# Reading an antibody interface on an Acinetobacter DUF3969 protein

The surface this binder covers is helical and rich in glutamate, aspartate and lysine, with aromatic and aliphatic side chains among the charges. It belongs to a DUF3969 family protein from Acinetobacter; the sequence shown may be a single domain.

Target sequence: MKFETNNLNAEFYLASLALGILEAMKQGVVHPDIGIWSLGKLQSSQQFENSLFLSEDLKYVIGCLDEIDVWTSLDPQNGLEKQLIMIDELRVKCLKILKHLDYKEMNLSIELSMDEYDLD

The binder is an antibody Fv with a heavy and a light chain.

Starting design: VH: QVQLQQSGPRLVRPSQTLSLTCAISGDSVSSTSSSWSWIRQSPSRGLEWLGRTFYLKSWYNEYAVSVKSRITVNPDTSRNQFTLQLNSVTPEDTALYYCARAEGHLGAFSFEYWGQGTLVTVSS VL: QSALTQPASVSGSPGQSITISCTGTSSGIGDFDLVTWYQQHPDKAPKVLLYYVDLRPSGVSSRFSGSKSGNTASLTISGLQAEDQADYHCSSLDLDEDVVFGGGTKLTVL

The predicted pose of the binder on its target:
């Protein structure tokens, strides 16, 4: 199963997903390692890094997601506090991205694509 | 252990470019756990963050909205320093200018180390 | 005009407790815990007292404590001492600007 949208919508959807994951981490509902296994993997994609439709701010946010979980290992005494600070700073950046999008120029459509074998 | 030493002219004429330098000892300007900011202080506006540079996989710059069209902050890894350039200055740019280091991943808001300050007067 | 509002001055006698307020907006202090307090003596650079609302750097006295309620952060100084006479600044992140500072509060120790 795939969720598909056009390149012009990517900033909105990726910033929104990042914000949702970061909020869940802030609330203690989701462990910070989710950042590595979810959106954080996009930073290794050449298509992601070279995209003309994604802002440098979003690339920065996505690139930071795999660093959130590291703090408790690097600094057992103060790592949790550093982790929470990082989560809040990334939440601010996601909200700034979403606030400054020009929604009048966007078609925020999304499509579901499923494998033919699963459509029965 | 981290020390920041400022240098640059103290008098600048209107419409010219204000240029200041901040030399770093005890840390690297390319440290991934630090960010490097310029902050100014005046009696009328208090403390104002102007902008920053930092390295995380690549170099990033962020600038305050009020000066974004006129400011450049550049790292110099060979000299372990960073600079402020503020173009087209007016007397309203008269202030005490500080460079500052924030420790932390993003480092935008908690400045633990400050330079000595440089009072810059913009006057004919 | 400062984006964060602080009282212009506060005063207290040695041994008393005083509180300095810093009021922002829901899009800054209200939604985030990214609040820093600085102490500034005359002719000196600011020094961090508290960050992330109430965390103290190593070497800062436990007489300094912080809290936040709604859009207002507070710095409390207990056991007031003569050397506490200084200017106090708050700072935070804001969605419209990256870093904003309060106008500062002059503390006088009587």
């Amino acid at each position: 199963m795939k969720f598909e949208t056009n390149n012009l919508n990517a900033e909105f959807y990726l910033a929104s997903l990042a914000l949702g994951i970061l909020e869940a981490m802030k609330q203690g509902v989701v462990h910070p390692d989710i950042g590595i296994w979810s959106l954080g993997k996009l930073q290794s994609s050449q298509q992601f890094e070279n995209s003309l439709f994604l802002s440098e701010d979003l690339k920065y946010v996505i690139g930071c997601l795999d660093e959130i979980d590291v703090w408790t290992s690097l600094d057992p005494q103060n790592g949790l506090e550093k982790q929470l600070i990082m989560i809040d700073e990334l939440r601010v950046k996601c909200l700034k991205i979403l606030k400054h999008l020009d929604y009048k120029e966007m078609n925020l459509s999304i499509e579901l694509s499923m494998d033919e074998y699963d459509l029965d | 252990q981290v020390q920041l030493q400022q240098s640059g002219p103290r008098l600048v004429r209107p419409s010219q470019t204000l240029s200041l330098t901040c030399a770093i000892s005890g840390d690297s300007v390319s440290s991934t756990s630090s960010s490097w900011s310029w902050i100014r202080q005046s009696p009328s506006r208090g403390l104002e963050w102007l902008g920053r540079t930092f390295y995380l996989k690549s170099w990033y710059n962020e600038y305050a909205v009020s000066v974004k069209s006129r400011i450049t902050v550049n790292p110099d890894t060979s000299r372990n320093q960073f600079t402020l350039q503020l173009n087209s200055v007016t007397p309203e740019d008269t202030a005490l200018y500080y460079c500052a280091r924030a420790e932390g991943h993003l480092g935008a808001f908690s400045f633990e180390y400050w330079g000595q300050g440089t009072l810059v007067t913009v006057s004919s | 005009q400062s984006a964060l509002t602080q009282p212009a001055s506060v005063s207290g006698s040695p041994g008393q407790s005083i509180t300095i307020s810093c009021t922002g907006t829901s899009s800054g202090i209200g939604d985030f815990d990214l609040v820093t307090w600085y102490q500034q003596h005359p002719d000196k650079a600011p020094k961090v007292l508290l960050y992330y609302v109430d965390l103290r750097p190593s070497g800062v006295s436990s007489r300094f404590s912080g809290s936040k309620s709604g859009n207002t952060a507070s710095l409390t100084i207990s056991g007031l001492q003569a050397e506490d006479q200084a200017d106090y600044h708050c700072s935070s992140l804001d969605l419209d600007e990256d870093v904003v500072f309060g106008g500062g509060t002059k503390l006088t120790v009587l």

Nothing here is measured: structures and binding effects alike are computational predictions. Numbering runs sequentially along each chain rather than following an antibody scheme. Each step mutates the template, meaning the best design so far, and is compared with it.

## 1. Light p.Leu55Tyr

What happens when tyrosine replaces light Leu55, which rests against target Glu81 from CDR-L2? The variant ranks about the same, and the template stays. The ring meets the same glutamate, apparently offering no advantage over leucine.

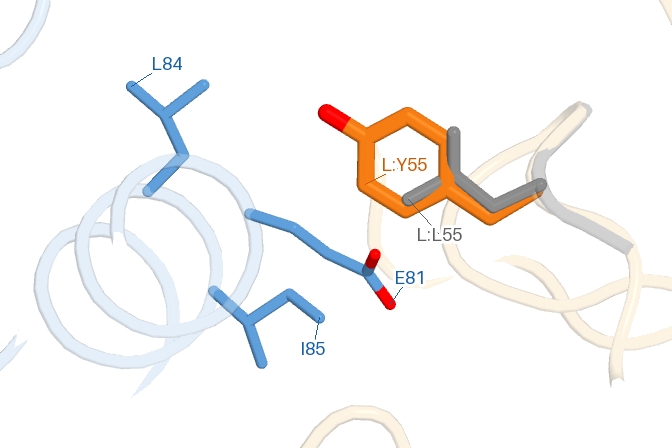
Light p.Leu55Tyr, with the old side chain in gray, the new one in orange and target Glu81, Leu84 and Ile85 in blue. In every panel, a dashed line is a polar contact in that particular model; the text goes by what most predictions agree on, which may be fewer bonds.

## 2. Light p.Asp31Asn

Light Asp31 in CDR-L1 only grazes target Arg91, so does its charge matter? Removing it is expected to make little difference, and aspartate stays. Asparagine is just as peripheral, probably too far out for charge to count.

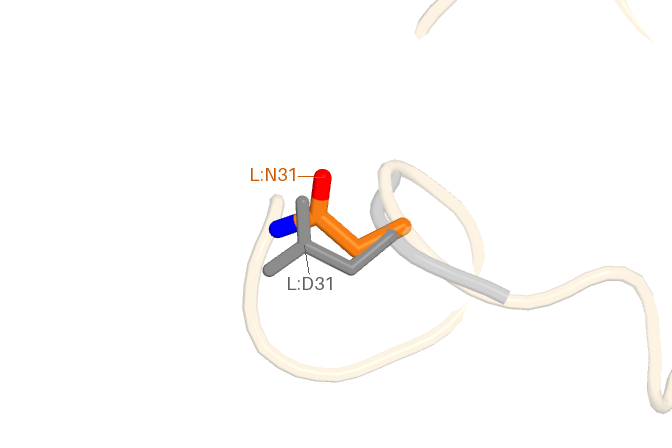
Light p.Asp31Asn, with no target residue near enough to draw.

## 3. Heavy p.Tyr60Arg

Heavy Tyr60 in CDR-H2 lies against the target's own Tyr60; how does arginine compare? It is expected to help, and joins the template. Arginine still leans on the target ring and adds a salt bridge to target Glu56 and a hydrogen bond to its backbone. Positive charge probably suits this acidic patch.

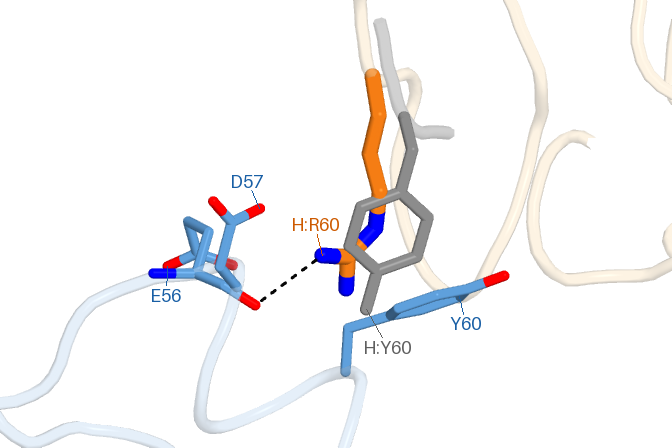
Heavy p.Tyr60Arg beside target Glu56, Asp57 and Tyr60.

## 4. Light p.Tyr52Trp

Light Tyr52 in CDR-L2 hydrogen-bonds to target Lys26 and Asp88 and touches Leu84 and Ile85. What does a larger ring do? The variant is expected to be a weaker binder and is set aside. Tryptophan covers target Leu84, Ile85 and Asp88 but makes neither hydrogen bond, suggesting that bulk cannot replace a well-placed polar group.

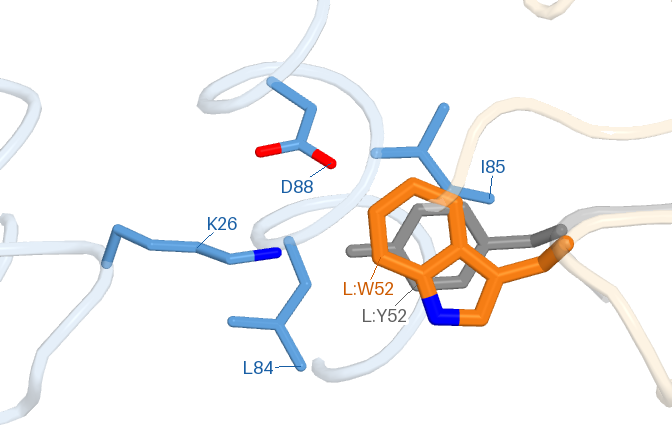
Light p.Tyr52Trp among target Lys26, Leu84, Ile85 and Asp88.

## 5. Light p.Tyr52His + p.Leu93Gly

What if that same hydrogen-bonding tyrosine becomes histidine while light Leu93, a CDR-L3 contact with target Val92, becomes glycine? The pair ranks worse and is dropped. Histidine retains only target Ile85, and glycine has no steady contact. Either loss could be responsible.

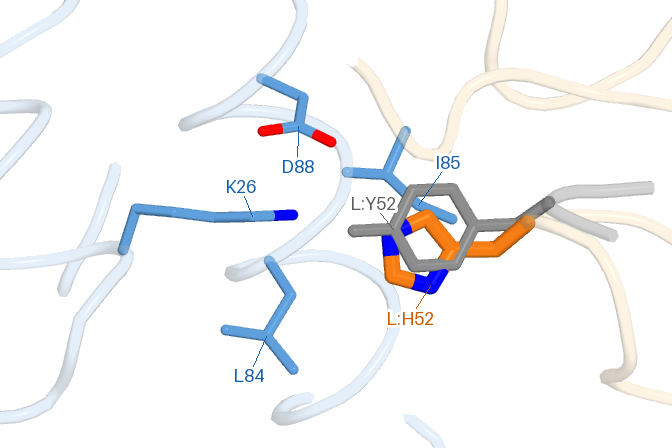
Light p.Tyr52His with target Lys26, Leu84, Ile85 and Asp88.

## 6. Light p.Leu34Gln

Light Leu34 in CDR-L1 sits against target Asp88 and Glu89; how does a polar amide fare there? It ranks far worse, so leucine stays. Glutamine hydrogen-bonds to target Glu89 but leaves Asp88, while heavy Leu106 loses target Tyr60 and Glu89. Despite the nearby acids, the site seems to favor nonpolar bulk, perhaps because taking an amide out of water costs more than its hydrogen bond repays.

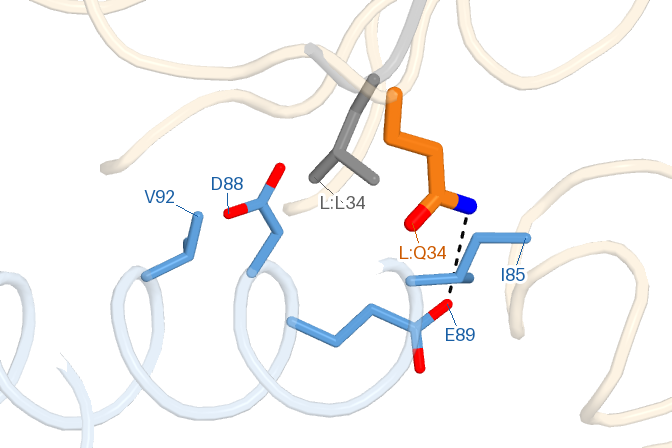
Light p.Leu34Gln facing target Ile85, Asp88, Glu89 and Val92.

## 7. Light p.Leu55Ile

Does side-chain branching matter where light Leu55 meets target Glu81? The ranking hardly moves, and the template is unchanged. Isoleucine makes the same contact, suggesting a loose fit.

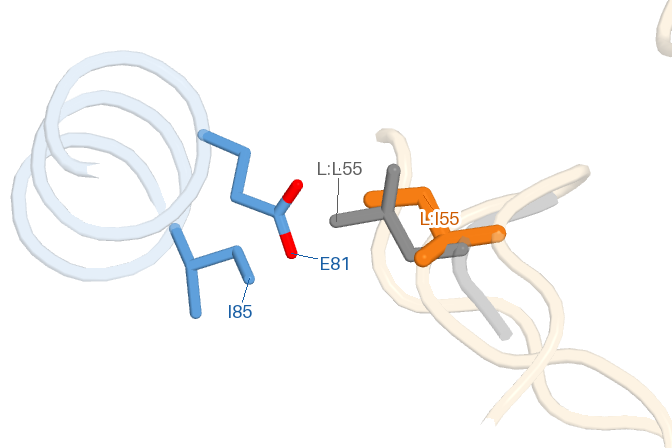
Light p.Leu55Ile near target Glu81 and Ile85.

## 8. Heavy p.Ala108Tyr

Heavy Ala108 in CDR-H3 just brushes target Glu89; what does a much larger residue bring? The mutation is expected to be neutral and is not kept. Tyrosine hydrogen-bonds to that glutamate through its backbone, while the ring appears to find no useful partner.

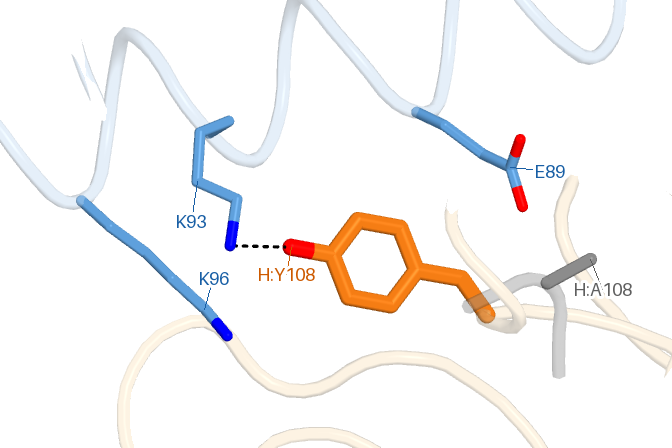
Heavy p.Ala108Tyr with target Glu89, Lys93 and Lys96.

## 9. Heavy p.Arg60Lys

How does lysine compare with heavy Arg60, which engages target Glu56 and Tyr60? The two rank about equally, and arginine stays. Lysine barely reaches target Glu56, so the shared positive charge may matter more than arginine's particular contacts.

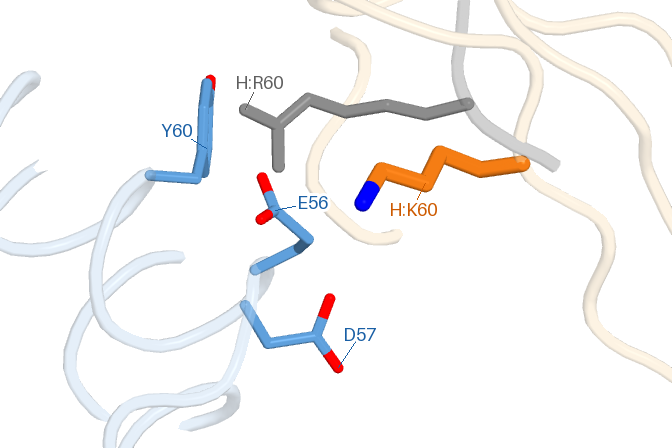
Heavy p.Arg60Lys beside target Glu56, Asp57 and Tyr60.

## 10. Heavy p.Gly104Leu

Heavy Gly104 in CDR-H3 has no steady target contact; what follows from giving it a side chain? The variant is expected to be a stronger binder and becomes the template.

Leucine only skims target Tyr60 and Glu89, which heavy Leu106 now leaves. Heavy Lys57 gains hydrogen bonds to target Gln43 and the Gly63 backbone, plus a salt bridge to Asp66. The loop may settle differently without a flexible glycine, but the contacts do not clearly explain the gain.

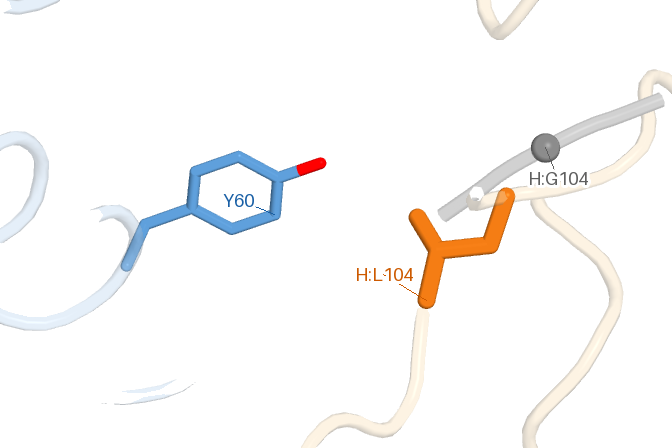
Heavy p.Gly104Leu near target Tyr60.

## 11. Light p.Leu55Tyr

On this newer template, where light Leu55 still touches target Glu81, does tyrosine behave differently? Again it ranks about the same and is not retained. The ring now reaches target Ile85 as well, a reminder that added contact need not improve a design.

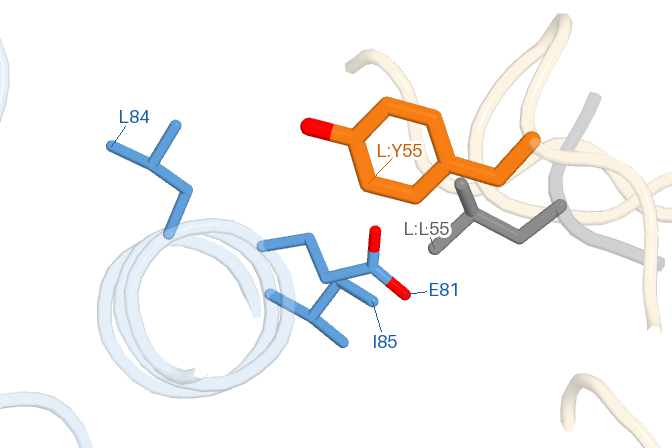
Light p.Leu55Tyr with target Glu81, Leu84 and Ile85.

## 12. Light p.Leu34Pro

Light Leu34 now rests on target Asp88; what is the effect of proline? It is expected to hurt, and the template stands. Proline makes no lasting contact, and light Tyr52 slips off target Leu84. Its short ring probably underfills the site and may also constrain the loop.

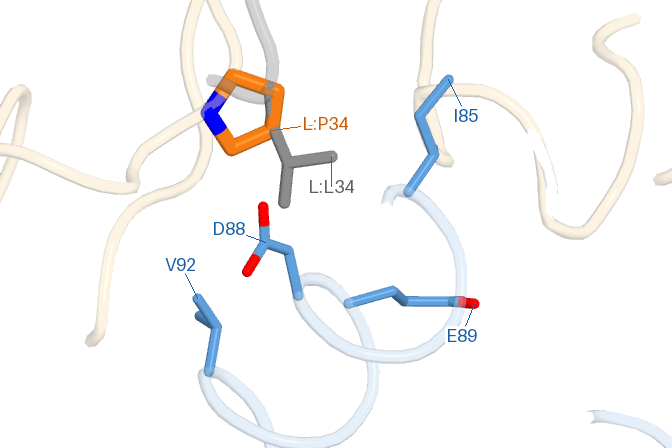
Light p.Leu34Pro facing target Ile85, Asp88, Glu89 and Val92.

## 13. Light p.Phe32Val + p.Leu34Phe

In CDR-L1, light Phe32 touches target Arg91, Val92 and Leu95, while light Leu34 touches target Asp88. What if the first shrinks and the second grows? The pair ranks better, and both mutations enter the template.

Valine keeps only target Val92, while the new phenylalanine spans target Ile85, Asp88, Glu89 and Val92. A broad nonpolar face along this helix is a plausible reason, consistent with the glutamine and proline results, though neither mutation is tested alone.

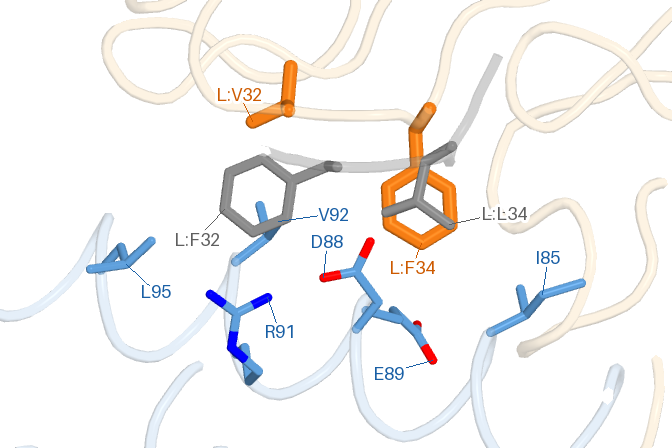
Light p.Phe32Val + p.Leu34Phe along target Ile85, Asp88, Glu89, Arg91, Val92 and Leu95.

## 14. Heavy p.Leu56Thr + light p.Tyr52His

Heavy Leu56 in CDR-H2 contacts target Tyr60 and Cys64, and light Tyr52 lies on target Ile85 and Asp88, hydrogen-bonding to the latter. How do smaller residues fare? Together they rank about level with the template, and neither is kept.

Threonine scarcely meets target Tyr60, but histidine preserves the Ile85 contact and the Asp88 hydrogen bond. That bond, or the retained light Leu93, may explain the contrast with step 5, although the templates also differ.

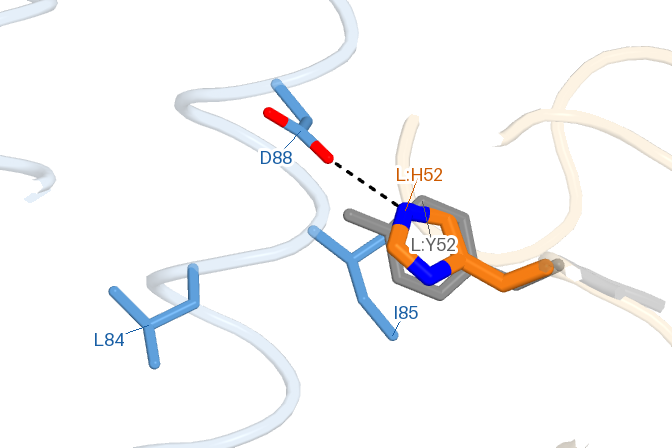
Light p.Tyr52His beside target Leu84, Ile85 and Asp88.

## 15. Light p.Leu55Lys

What does a positive charge do in place of light Leu55, next to target Glu81? It is expected neither to help nor to hurt, so leucine stays. Lysine keeps the contact and adds a salt bridge, whose benefit may be offset by the cost of shedding water.

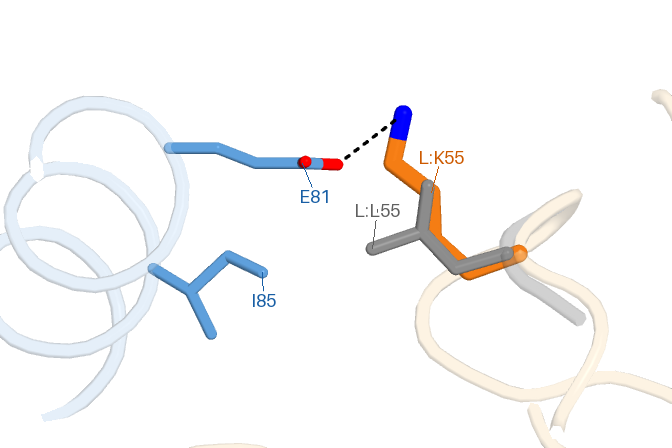
Light p.Leu55Lys near target Glu81 and Ile85.

## 16. Light p.Leu95Glu + p.Asp96Glu

In CDR-L3, light Leu95 lies loosely along target Val92, Leu95, Lys96, Lys99 and His100. Light Asp96 forms a salt bridge with target Lys99 and a hydrogen bond with His100. How does this basic patch receive two glutamates? The variant is expected to be a far weaker binder and is discarded.

Light Glu95 makes only glancing contact, and light Glu96 hydrogen-bonds to target His100 and, through its backbone, Lys96. The bridge to target Lys99 disappears, as does the one between light Asp98 and target Lys96, while light Glu97 gains contacts. The loop probably shifts and spoils its charge pairing, but the blame cannot be assigned to one mutation.

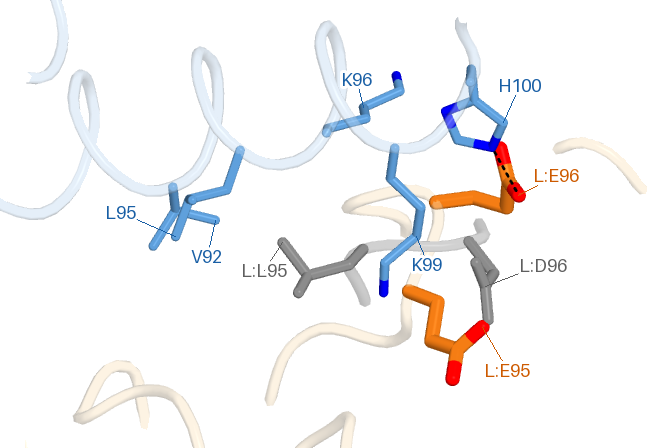
Light p.Leu95Glu + p.Asp96Glu with target Val92, Leu95, Lys96, Lys99 and His100.

## The best design and what the predictions favor

The template from step 13 is best overall. It carries heavy p.Tyr60Arg + p.Gly104Leu and light p.Phe32Val + p.Leu34Phe, ranks far better than the start, and has a confidently predicted interface.

Final design: VH: QVQLQQSGPRLVRPSQTLSLTCAISGDSVSSTSSSWSWIRQSPSRGLEWLGRTFYLKSWRNEYAVSVKSRITVNPDTSRNQFTLQLNSVTPEDTALYYCARAELHLGAFSFEYWGQGTLVTVSS VL: QSALTQPASVSGSPGQSITISCTGTSSGIGDVDFVTWYQQHPDKAPKVLLYYVDLRPSGVSSRFSGSKSGNTASLTISGLQAEDQADYHCSSLDLDEDVVFGGGTKLTVL

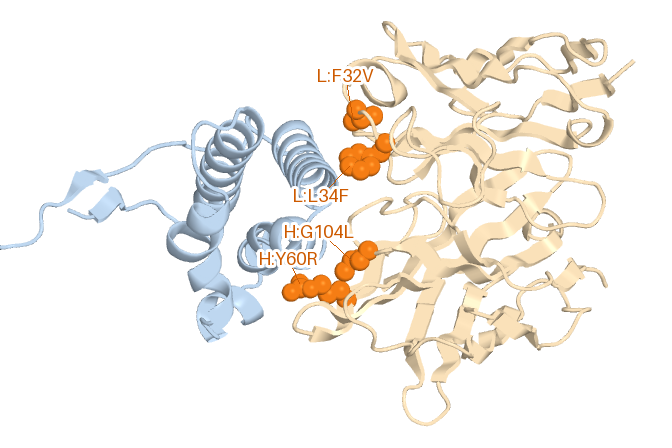
The final complex, with the target in pale blue, the binder in pale orange and side chains that differ from the start as orange spheres.

On the heavy chain, the predictions favor a positive residue at 60, near target Glu49 and Glu56, and leucine over glycine at 104. Heavy Phe54, Leu56 and His105 surround target Tyr60, and heavy Lys57 pairs with target Asp66, though their individual contributions are untested.

On the light chain, they favor a large nonpolar side chain at 34, against the target helix from Ile85 to Val92; the best version is phenylalanine, accompanied by valine at 32. Light 52 suits a ring that can hydrogen-bond to target Asp88. The favored CDR-L3 keeps light Leu93 on target Val92, and light Asp96 and Asp98 paired with target Lys99 and Lys96. Light 31, light 55 and heavy 108 are indifferent to the replacements tried.

The predictions argue against glutamine or proline at light 34, tryptophan at light 52, histidine there combined with glycine at light 93, and paired glutamates at light 95 and 96.